The target is a toprim domain-containing protein from Bacteroides.

Target sequence: MDRRQSSVLVFEGFMDYLSYLALKKGQAVPDCVVLNSVANLPKAVDILRSYGQVCCFLDNDEAGRKAVEDIGRQCEKVIDKAVHYLPHKDLNEFLQERIKSSLADRTKLGQACG

Starting antibody Fv, numbered sequentially along each chain: VH: QVQLQQPGAELVKPGASVKLSCKASGYTFTKYYMNWVKQRPGQGLEWIGNVFPLAGSTNYNEKFKNKATLTVDTSSSTAYMQLSSLTSDDSAFYYCVRNDYIGLGYWGQGTLVTVSA VL: EIVMTQAAPSVPVTPGESVSISCRSSKSLDFLDNIYPLNWFLQRPGQSPQLLIYRASNRFSGVPDRFSGSGSETAFTLRTSRVEAEDVGVYYCMQDAEYPYTFGSGTKLELK

The predicted pose of the binder on its target:
């Protein structure tokens, strides 16, 4: 398999990975790496480097921002996805708030119809 | 209420530097990226870069990497952009813009920088 | 970098007409399947840009419901029904899917 023409997704925690899978609703996903802590990034770098593109779903905190920078220095192409779930710390918090907002919208529609 | 306060204008000489300010209020300054956008009068928009105030980390458009320096002062909830080695091509409106998952939702009024001898 | 193309530099309209403005990206704008970081802005004369639509189809707070957005992957449309005088200005699309963030060249909505 030629990994240089494919993407890899990087998640900080397992719950973020599960949140991504839930949002994909069963569709095929790229290869994924779960760090379980940004402190484990050095162990993953050689694997990440084997891909043409690294998409980062890391935490919106100081350690997560520095980890994206470190990946960017060592990999060909890095796409940081974390801005899209601000102000939430991680993707799991974003999903939880998205679920709450969806339920609130249904409640508002029900009130207008009832 | 989210507000981004910028000075209205700066008149500067070629070759000089200028430091533009953007004072934020009405939200938690450290939780959102602050972006900077350039617009020459009567022309389109160019993204310069952004800074994440909690970490001080920055991302730059390569076109502006040697022109702009983005910093923050979290104690005053103020973002700064320093533009160096000014030329007439740097004469433009410069906006600060906060973004989160909804995109670039909150814009300052812009600072008009005029580079004139 | 992702190039954003707005083919029409201007669109003349009569008040009360419906109008559509198109934007295309040079690559797909996926964030999380079927969520596209594509924004629409209106810049009225003498003002800073204001956000109208985010994530291709969501109206920003305070934006009238006559504005709507649609599209996916690389092709996006801003539609406004029953154009009013306050809708005059330049409409920009912008992607924030990856750095550097990039804008379209703008489409000016003009009253006939």
């Amino acid at each position: 398999m030629d990994r240089r023409q494919s993407s890899v997704l990087v998640f900080e925690g397992f719950m973020d990975y599960l949140s991504y899978l839930a949002l994909k609703k069963g569709q095929a996903v790229p290869d994924c790496v779960v760090l379980n802590s940004v402190a484990n990034l050095p162990k993953a770098v050689d694997i990440l480097r084997s891909y043409g593109q690294v998409c980062c779903f890391l935490d919106n905190d100081e350690a997560g921002r520095k980890a994206v920078e470190d990946i960017g220095r060592q990999c060909e192409k890095v796409i940081d996805k974390a801005v899209h779930y601000l102000p939430h710390k991680d993707l799991n918090e974003f999903l939880q708030e998205r679920i709450k907002s969806s339920l609130a919208d249904r409640t508002k529609l029900g009130q207008a119809c009832g | 209420q989210v507000q981004l306060q910028q000075p209205g204008a700066e008149l500067v000489k070629p070759g000089a530097s200028v430091k533009l300010s953007c004072k934020a209020s009405g939200y938690t300054f450290t939780k959102y990226y602050m972006n900077w956008v350039k617009q020459r009068p009567g022309q389109g928009l160019e993204w310069i870069g952004n800074v994440f105030p909690l970490a001080g980390s920055t991302n730059y458009n390569e076109k502006f990497k040697n022109k702009a320096t983005l910093t923050v002062d979290t104690s005053s909830s103020t973002a700064y952009m320093q533009l160096s080695s000014l030329t007439s091509d740097d004469s433009a409106f410069y906006y600060c813009v906060r973004n989160d998952y909804i995109g670039l939702g909150y814009w300052g009024q812009g600072t008009l920088v005029t580079v004139s001898a | 970098e992702i190039v954003m193309t707005q083919a029409a530099p201007s669109v003349p309209v009569t008040p009360g007409e419906s109008v559509s403005i198109s934007c295309r990206s040079s690559k797909s704008l996926d964030f999380l399947d079927n969520i596209y970081p594509l924004n629409w802005f209106l810049q009225r004369p003498g003002q800073s840009p204001q956000l109208l639509i985010y994530r291709a189809s969501n109206r920003f707070s305070g934006v009238p419901d006559r504005f709507s957005g649609s599209g996916s992957e690389t092709a996006f449309t801003l539609r406004t029904s029953r154009v009013e005088a306050e809708d005059v200005g330049v409409y920009y699309c912008m992607q924030d899917a990856e750095y550097p963030y990039t804008f379209g060249s703008g489409t000016k909505l003009e009253l006939k």

Every structure and effect described here is predicted, and none rests on measurement.

Q: What does heavy-chain N99Q, in CDR-H3, do to the starting design?

A: It is predicted to stabilize the complex, and this design becomes the running best. Like the asparagine, Gln99 only grazes the target's Val83 and Leu86, but heavy-chain Tyr101 gains contacts with the target's Tyr85 and Leu86. The longer amide may help indirectly, by adjusting how the loop sits.

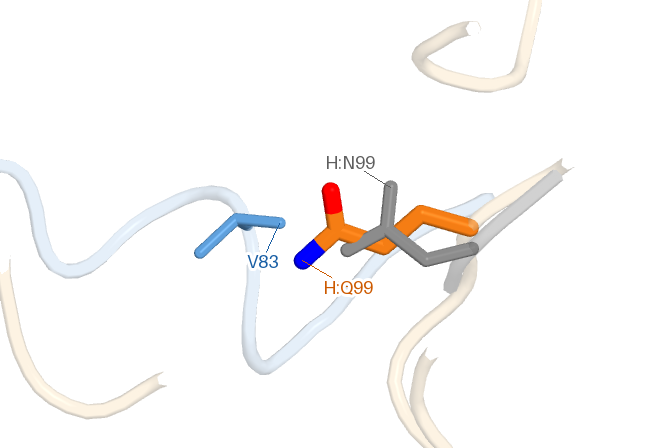
Heavy-chain N99Q near the target's Val83, with the old side chain gray, the new one orange and target residues blue. Only one of the repeated predictions is pictured each time, with dashes for its possible hydrogen bonds; the text follows the consensus of the predictions, so the two can differ.

Q: How does light-chain L32I, in CDR-L1, fare?

A: Predicted binding is about the same, so the running best stands. Leu32 rests against the target's helical Tyr20 and Leu23. Isoleucine keeps both and adds the target's Lys24 and Phe57, yet gains nothing overall. This largely hydrophobic patch seems to accept either isomer.

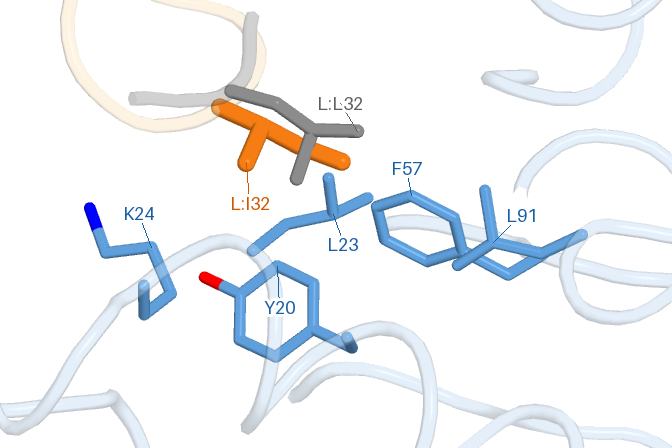
Light-chain L32I among the target's Tyr20, Leu23, Lys24, Phe57 and Leu91.

Q: What follows from heavy-chain D100E, in CDR-H3?

A: The variant is expected to be a much weaker binder and is dropped. Asp100 lies against the target's Leu86, whereas with glutamate the antibody cannot be placed reliably. The charge is unchanged, so the extra length is the likely problem.

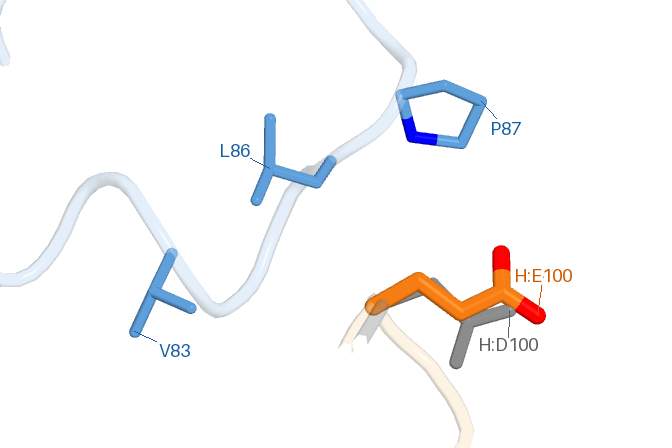
Heavy-chain D100E beside the target's Val83, Leu86 and Pro87.

Q: What is the effect of light-chain A97L, in CDR-L3?

A: It is predicted to destabilize the complex greatly and is not kept. Ala97 lightly brushes the target's Ile79, Lys81 and His84. Leucine yields no trustworthy binding geometry, perhaps because there is little room beyond a methyl group.

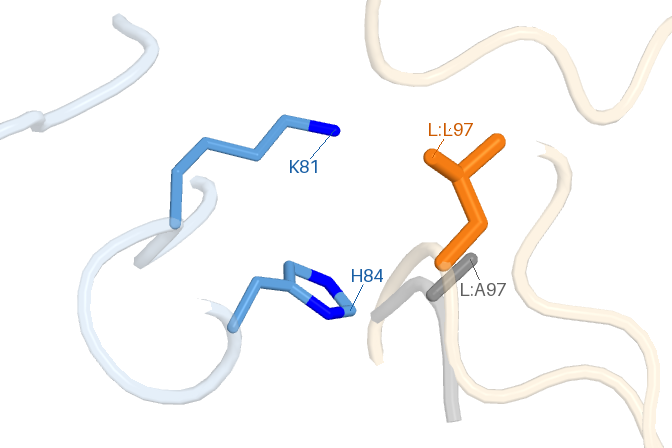
Light-chain A97L near the target's Lys81 and His84.

Q: How does light-chain Y101P, in CDR-L3, compare with the running best?

A: This is a far poorer predicted binder, and the tyrosine stays. Tyr101 hardly contacts the target, just skimming Val83, yet proline leaves the binding mode uncertain. Losing the aromatic ring or constraining the backbone could disturb the antibody's own structure.

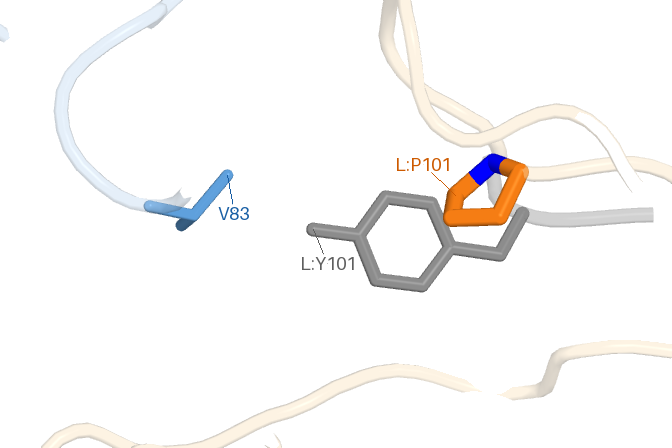
Light-chain Y101P near the target's Val83.

Q: What happens with light-chain D33N, in CDR-L1?

A: The predicted stability of the complex is essentially unchanged, and Asp33 is retained. Its salt bridge to the target's Lys25 gives way to an asparagine contact with Lys24 and a hydrogen bond to Gln27. Elsewhere, heavy-chain Tyr101 loses the target's Leu86, while light-chain Arg55 is no longer close to the target's like-charged Arg98. These gains and losses may cancel.

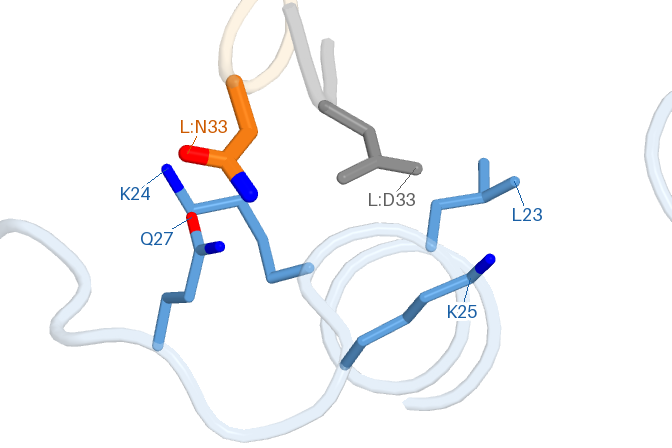
Light-chain D33N with the target's Leu23, Lys24, Lys25 and Gln27.

Q: What does light-chain A97V, in CDR-L3, do?

A: A much weaker binder is expected, so alanine remains. Its light contacts with the target's Ile79, Lys81 and His84 give way to a complex that cannot be modelled with confidence. Since valine fares as leucine does, even modest extra bulk appears unwelcome.

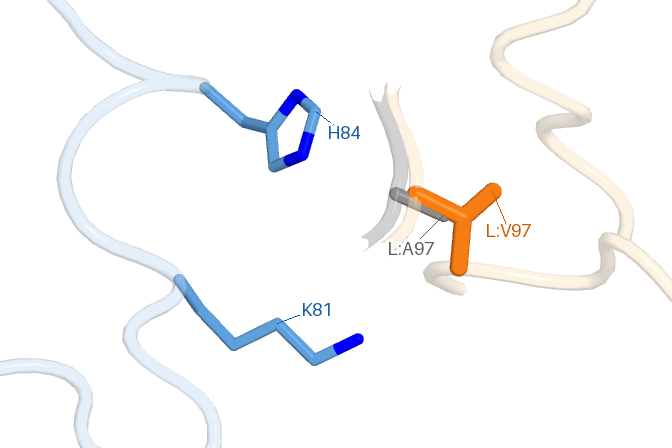
Light-chain A97V near the target's Lys81 and His84.

Q: How does heavy-chain Y32I, in CDR-H1, turn out?

A: The substitution is predicted to destabilize the complex severely and is discarded. Tyr32 lies against the target's loop residue Pro87, while isoleucine gives no dependable placement. Aromatic rings stack well on proline, and a branched aliphatic group probably cannot supply that flat face.

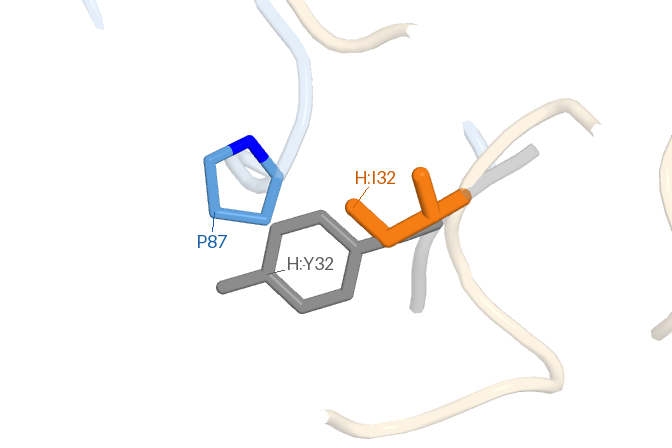
Heavy-chain Y32I beside the target's Pro87.

Q: What comes of heavy-chain Y101K, in CDR-H3?

A: The result is a better predicted binder and the new running best. Tyr101 contacts the target's His84, Tyr85, Leu86 and Phe94, with a backbone-to-backbone hydrogen bond to Leu86. Lysine preserves all of these, adds a backbone bond to the target's Val83, and both touches and hydrogen-bonds to His88. Its flexible chain plausibly supplies nonpolar contact while letting the backbones pair more closely.

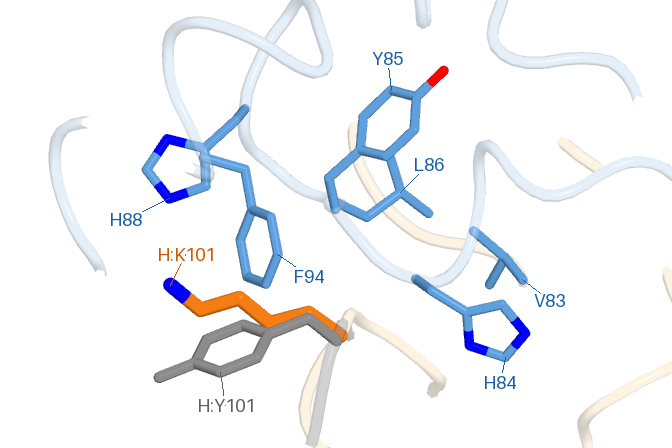
Heavy-chain Y101K with the target's Val83, His84, Tyr85, Leu86, His88 and Phe94.

Q: How does light-chain P37V, in CDR-L1, affect the design?

A: The variant is expected to be a stronger binder, so Val37 joins the running best. Proline and valine both sit against the target's His84, but light-chain Asp96 now nestles against that histidine too. Releasing proline's backbone constraint may let the light-chain loops fit around it better.

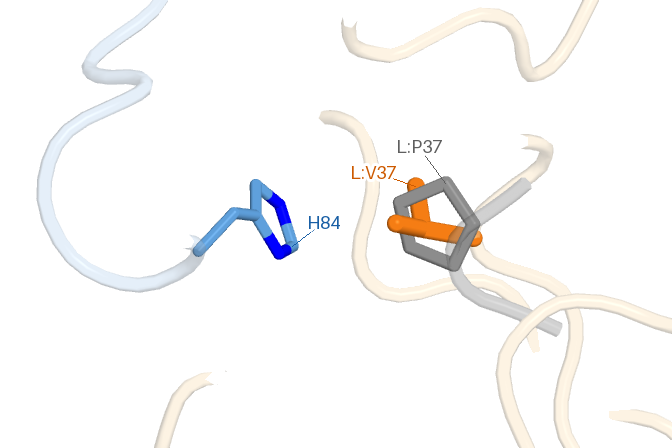
Light-chain P37V beside the target's His84.

Q: What is the outcome of light-chain K27Y, in CDR-L1?

A: It makes neither a better nor a poorer predicted binder, and the lysine stays. Lys27 hydrogen-bonds to the target's Gln53 but lies near its positively charged Lys77. Tyrosine removes the like-charge pairing and only grazes Gln53, so relief from repulsion may offset the lost bond.

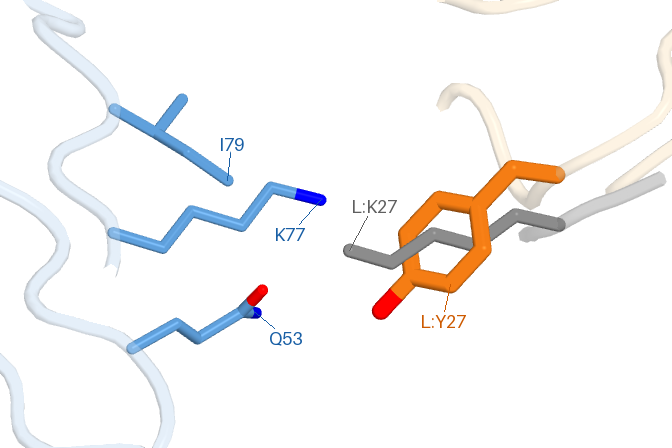
Light-chain K27Y with the target's Gln53, Lys77 and Ile79.

Q: What does heavy-chain K101Y do, restoring the CDR-H3 tyrosine with light-chain Val37 now present?

A: It is predicted to destabilize the complex sharply, so Lys101 is kept. Tyrosine holds on to the target's His84, Tyr85, Leu86 and Phe94, but gives up the backbone bond to Val83 and both interactions with His88. This supports the inference that those polar links underlie lysine's advantage.

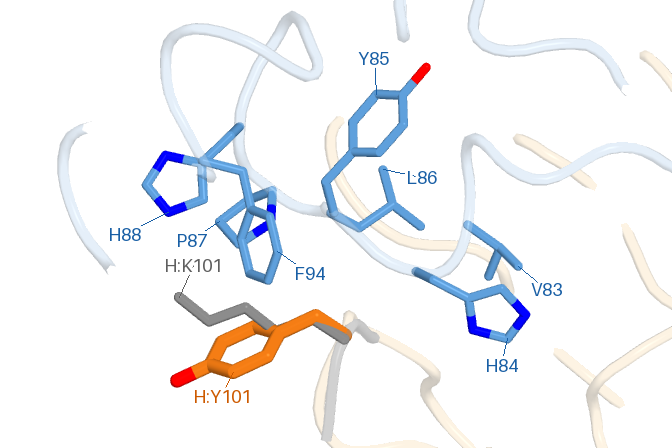
Heavy-chain K101Y with the target's Val83 through His88 and Phe94.

Q: How does light-chain L32F, in CDR-L1, perform?

A: This design is expected to be a far weaker binder and is set aside. In the running best, Leu32 meets the target's Tyr20, Leu23 and Phe57. Phenylalanine keeps the first two but trades Phe57 for the target's Leu95. Given that isoleucine is tolerated, the ring's size or shape is probably at fault.

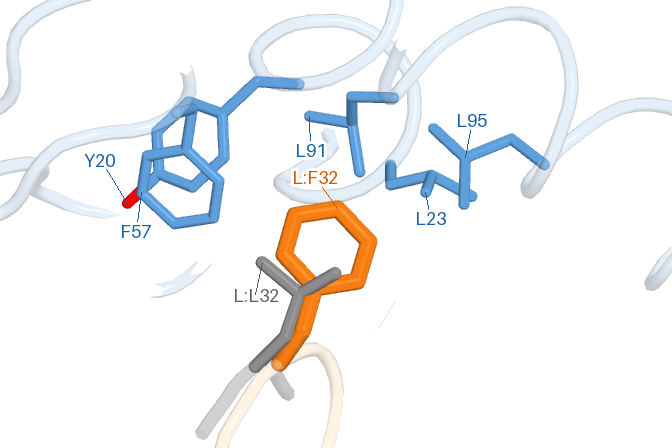
Light-chain L32F among the target's Tyr20, Leu23, Phe57, Leu91 and Leu95.

Q: What results from heavy-chain D100V, in CDR-H3?

A: A much poorer predicted binder emerges, and Asp100 remains. Valine loses the aspartate's contact with the target's Leu86 and merely skims Val83. Heavy-chain Lys101 stops packing against the target's Leu86 and Phe94, and light-chain Leu32 loses Phe57, although heavy-chain Leu54 gains the target's Glu62. Taken with the glutamate result, this suggests that the loop's fit depends on a side chain both short and polar.

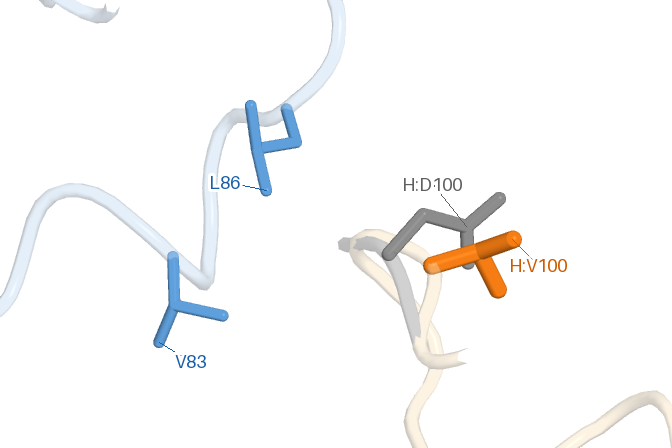
Heavy-chain D100V near the target's Val83 and Leu86.

Q: What does heavy-chain S57T, in CDR-H2, change?

A: It is predicted to stabilize the complex and is carried forward. Ser57 scarcely reaches the target's helical Arg65 and Glu69, whereas threonine settles against Arg65 and Lys66. Its added methyl group may suit the nonpolar stems of those side chains, outweighing the contact that heavy-chain Tyr33 loses with the target's Leu86.

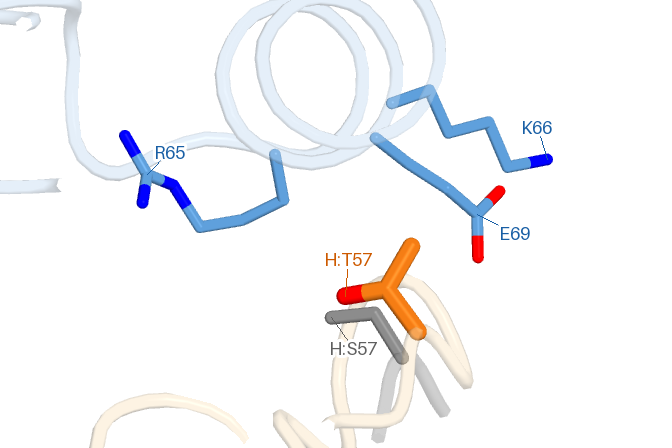
Heavy-chain S57T with the target's Arg65, Lys66 and Glu69.

Q: Which design is best overall?

A: It combines heavy-chain S57T, N99Q and Y101K with light-chain P37V. It is expected to be a much stronger binder than the starting design, and its interface is modelled with confidence.

Final sequence: VH: QVQLQQPGAELVKPGASVKLSCKASGYTFTKYYMNWVKQRPGQGLEWIGNVFPLAGTTNYNEKFKNKATLTVDTSSSTAYMQLSSLTSDDSAFYYCVRQDKIGLGYWGQGTLVTVSA VL: EIVMTQAAPSVPVTPGESVSISCRSSKSLDFLDNIYVLNWFLQRPGQSPQLLIYRASNRFSGVPDRFSGSGSETAFTLRTSRVEAEDVGVYYCMQDAEYPYTFGSGTKLELK

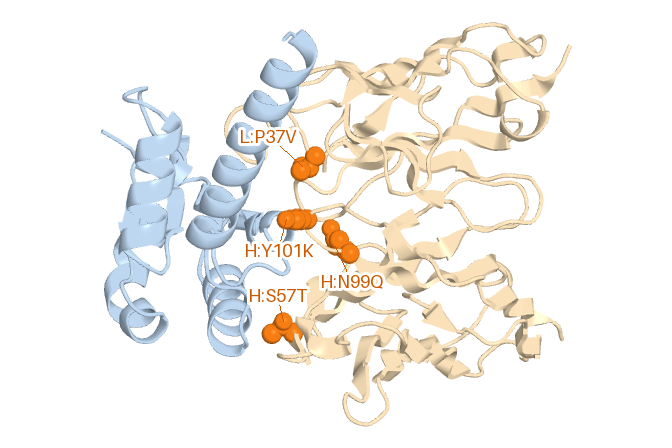
The final complex, with the target pale blue, the binder pale orange and side chains that differ from the start as orange spheres.

Q: What does this target want from a binder?

A: The predictions favor close engagement of the target's Val83 through His88. Heavy-chain Lys101 is central, pairing with that backbone, hydrogen-bonding to His88 and, in the final model, forming a salt bridge to the target's Glu97. Alongside it they favor glutamine at heavy-chain 99, a short aspartate at 100 and an aromatic ring at 32 against the target's Pro87. Light-chain Val37 and Asp96 flank the target's His84.

On either side, the models prefer heavy-chain Thr57 against the target's Arg65 and Lys66, and leucine or isoleucine at light-chain 32 against its Tyr20, Leu23 and Phe57. Light-chain 27 and 33 each tolerate the uncharged replacement tried.

The predictions argue against extra bulk at light-chain 97, phenylalanine at light-chain 32 and proline at light-chain 101. In the heavy chain, they disfavor isoleucine at 32, glutamate or valine at 100, and a return to tyrosine at 101.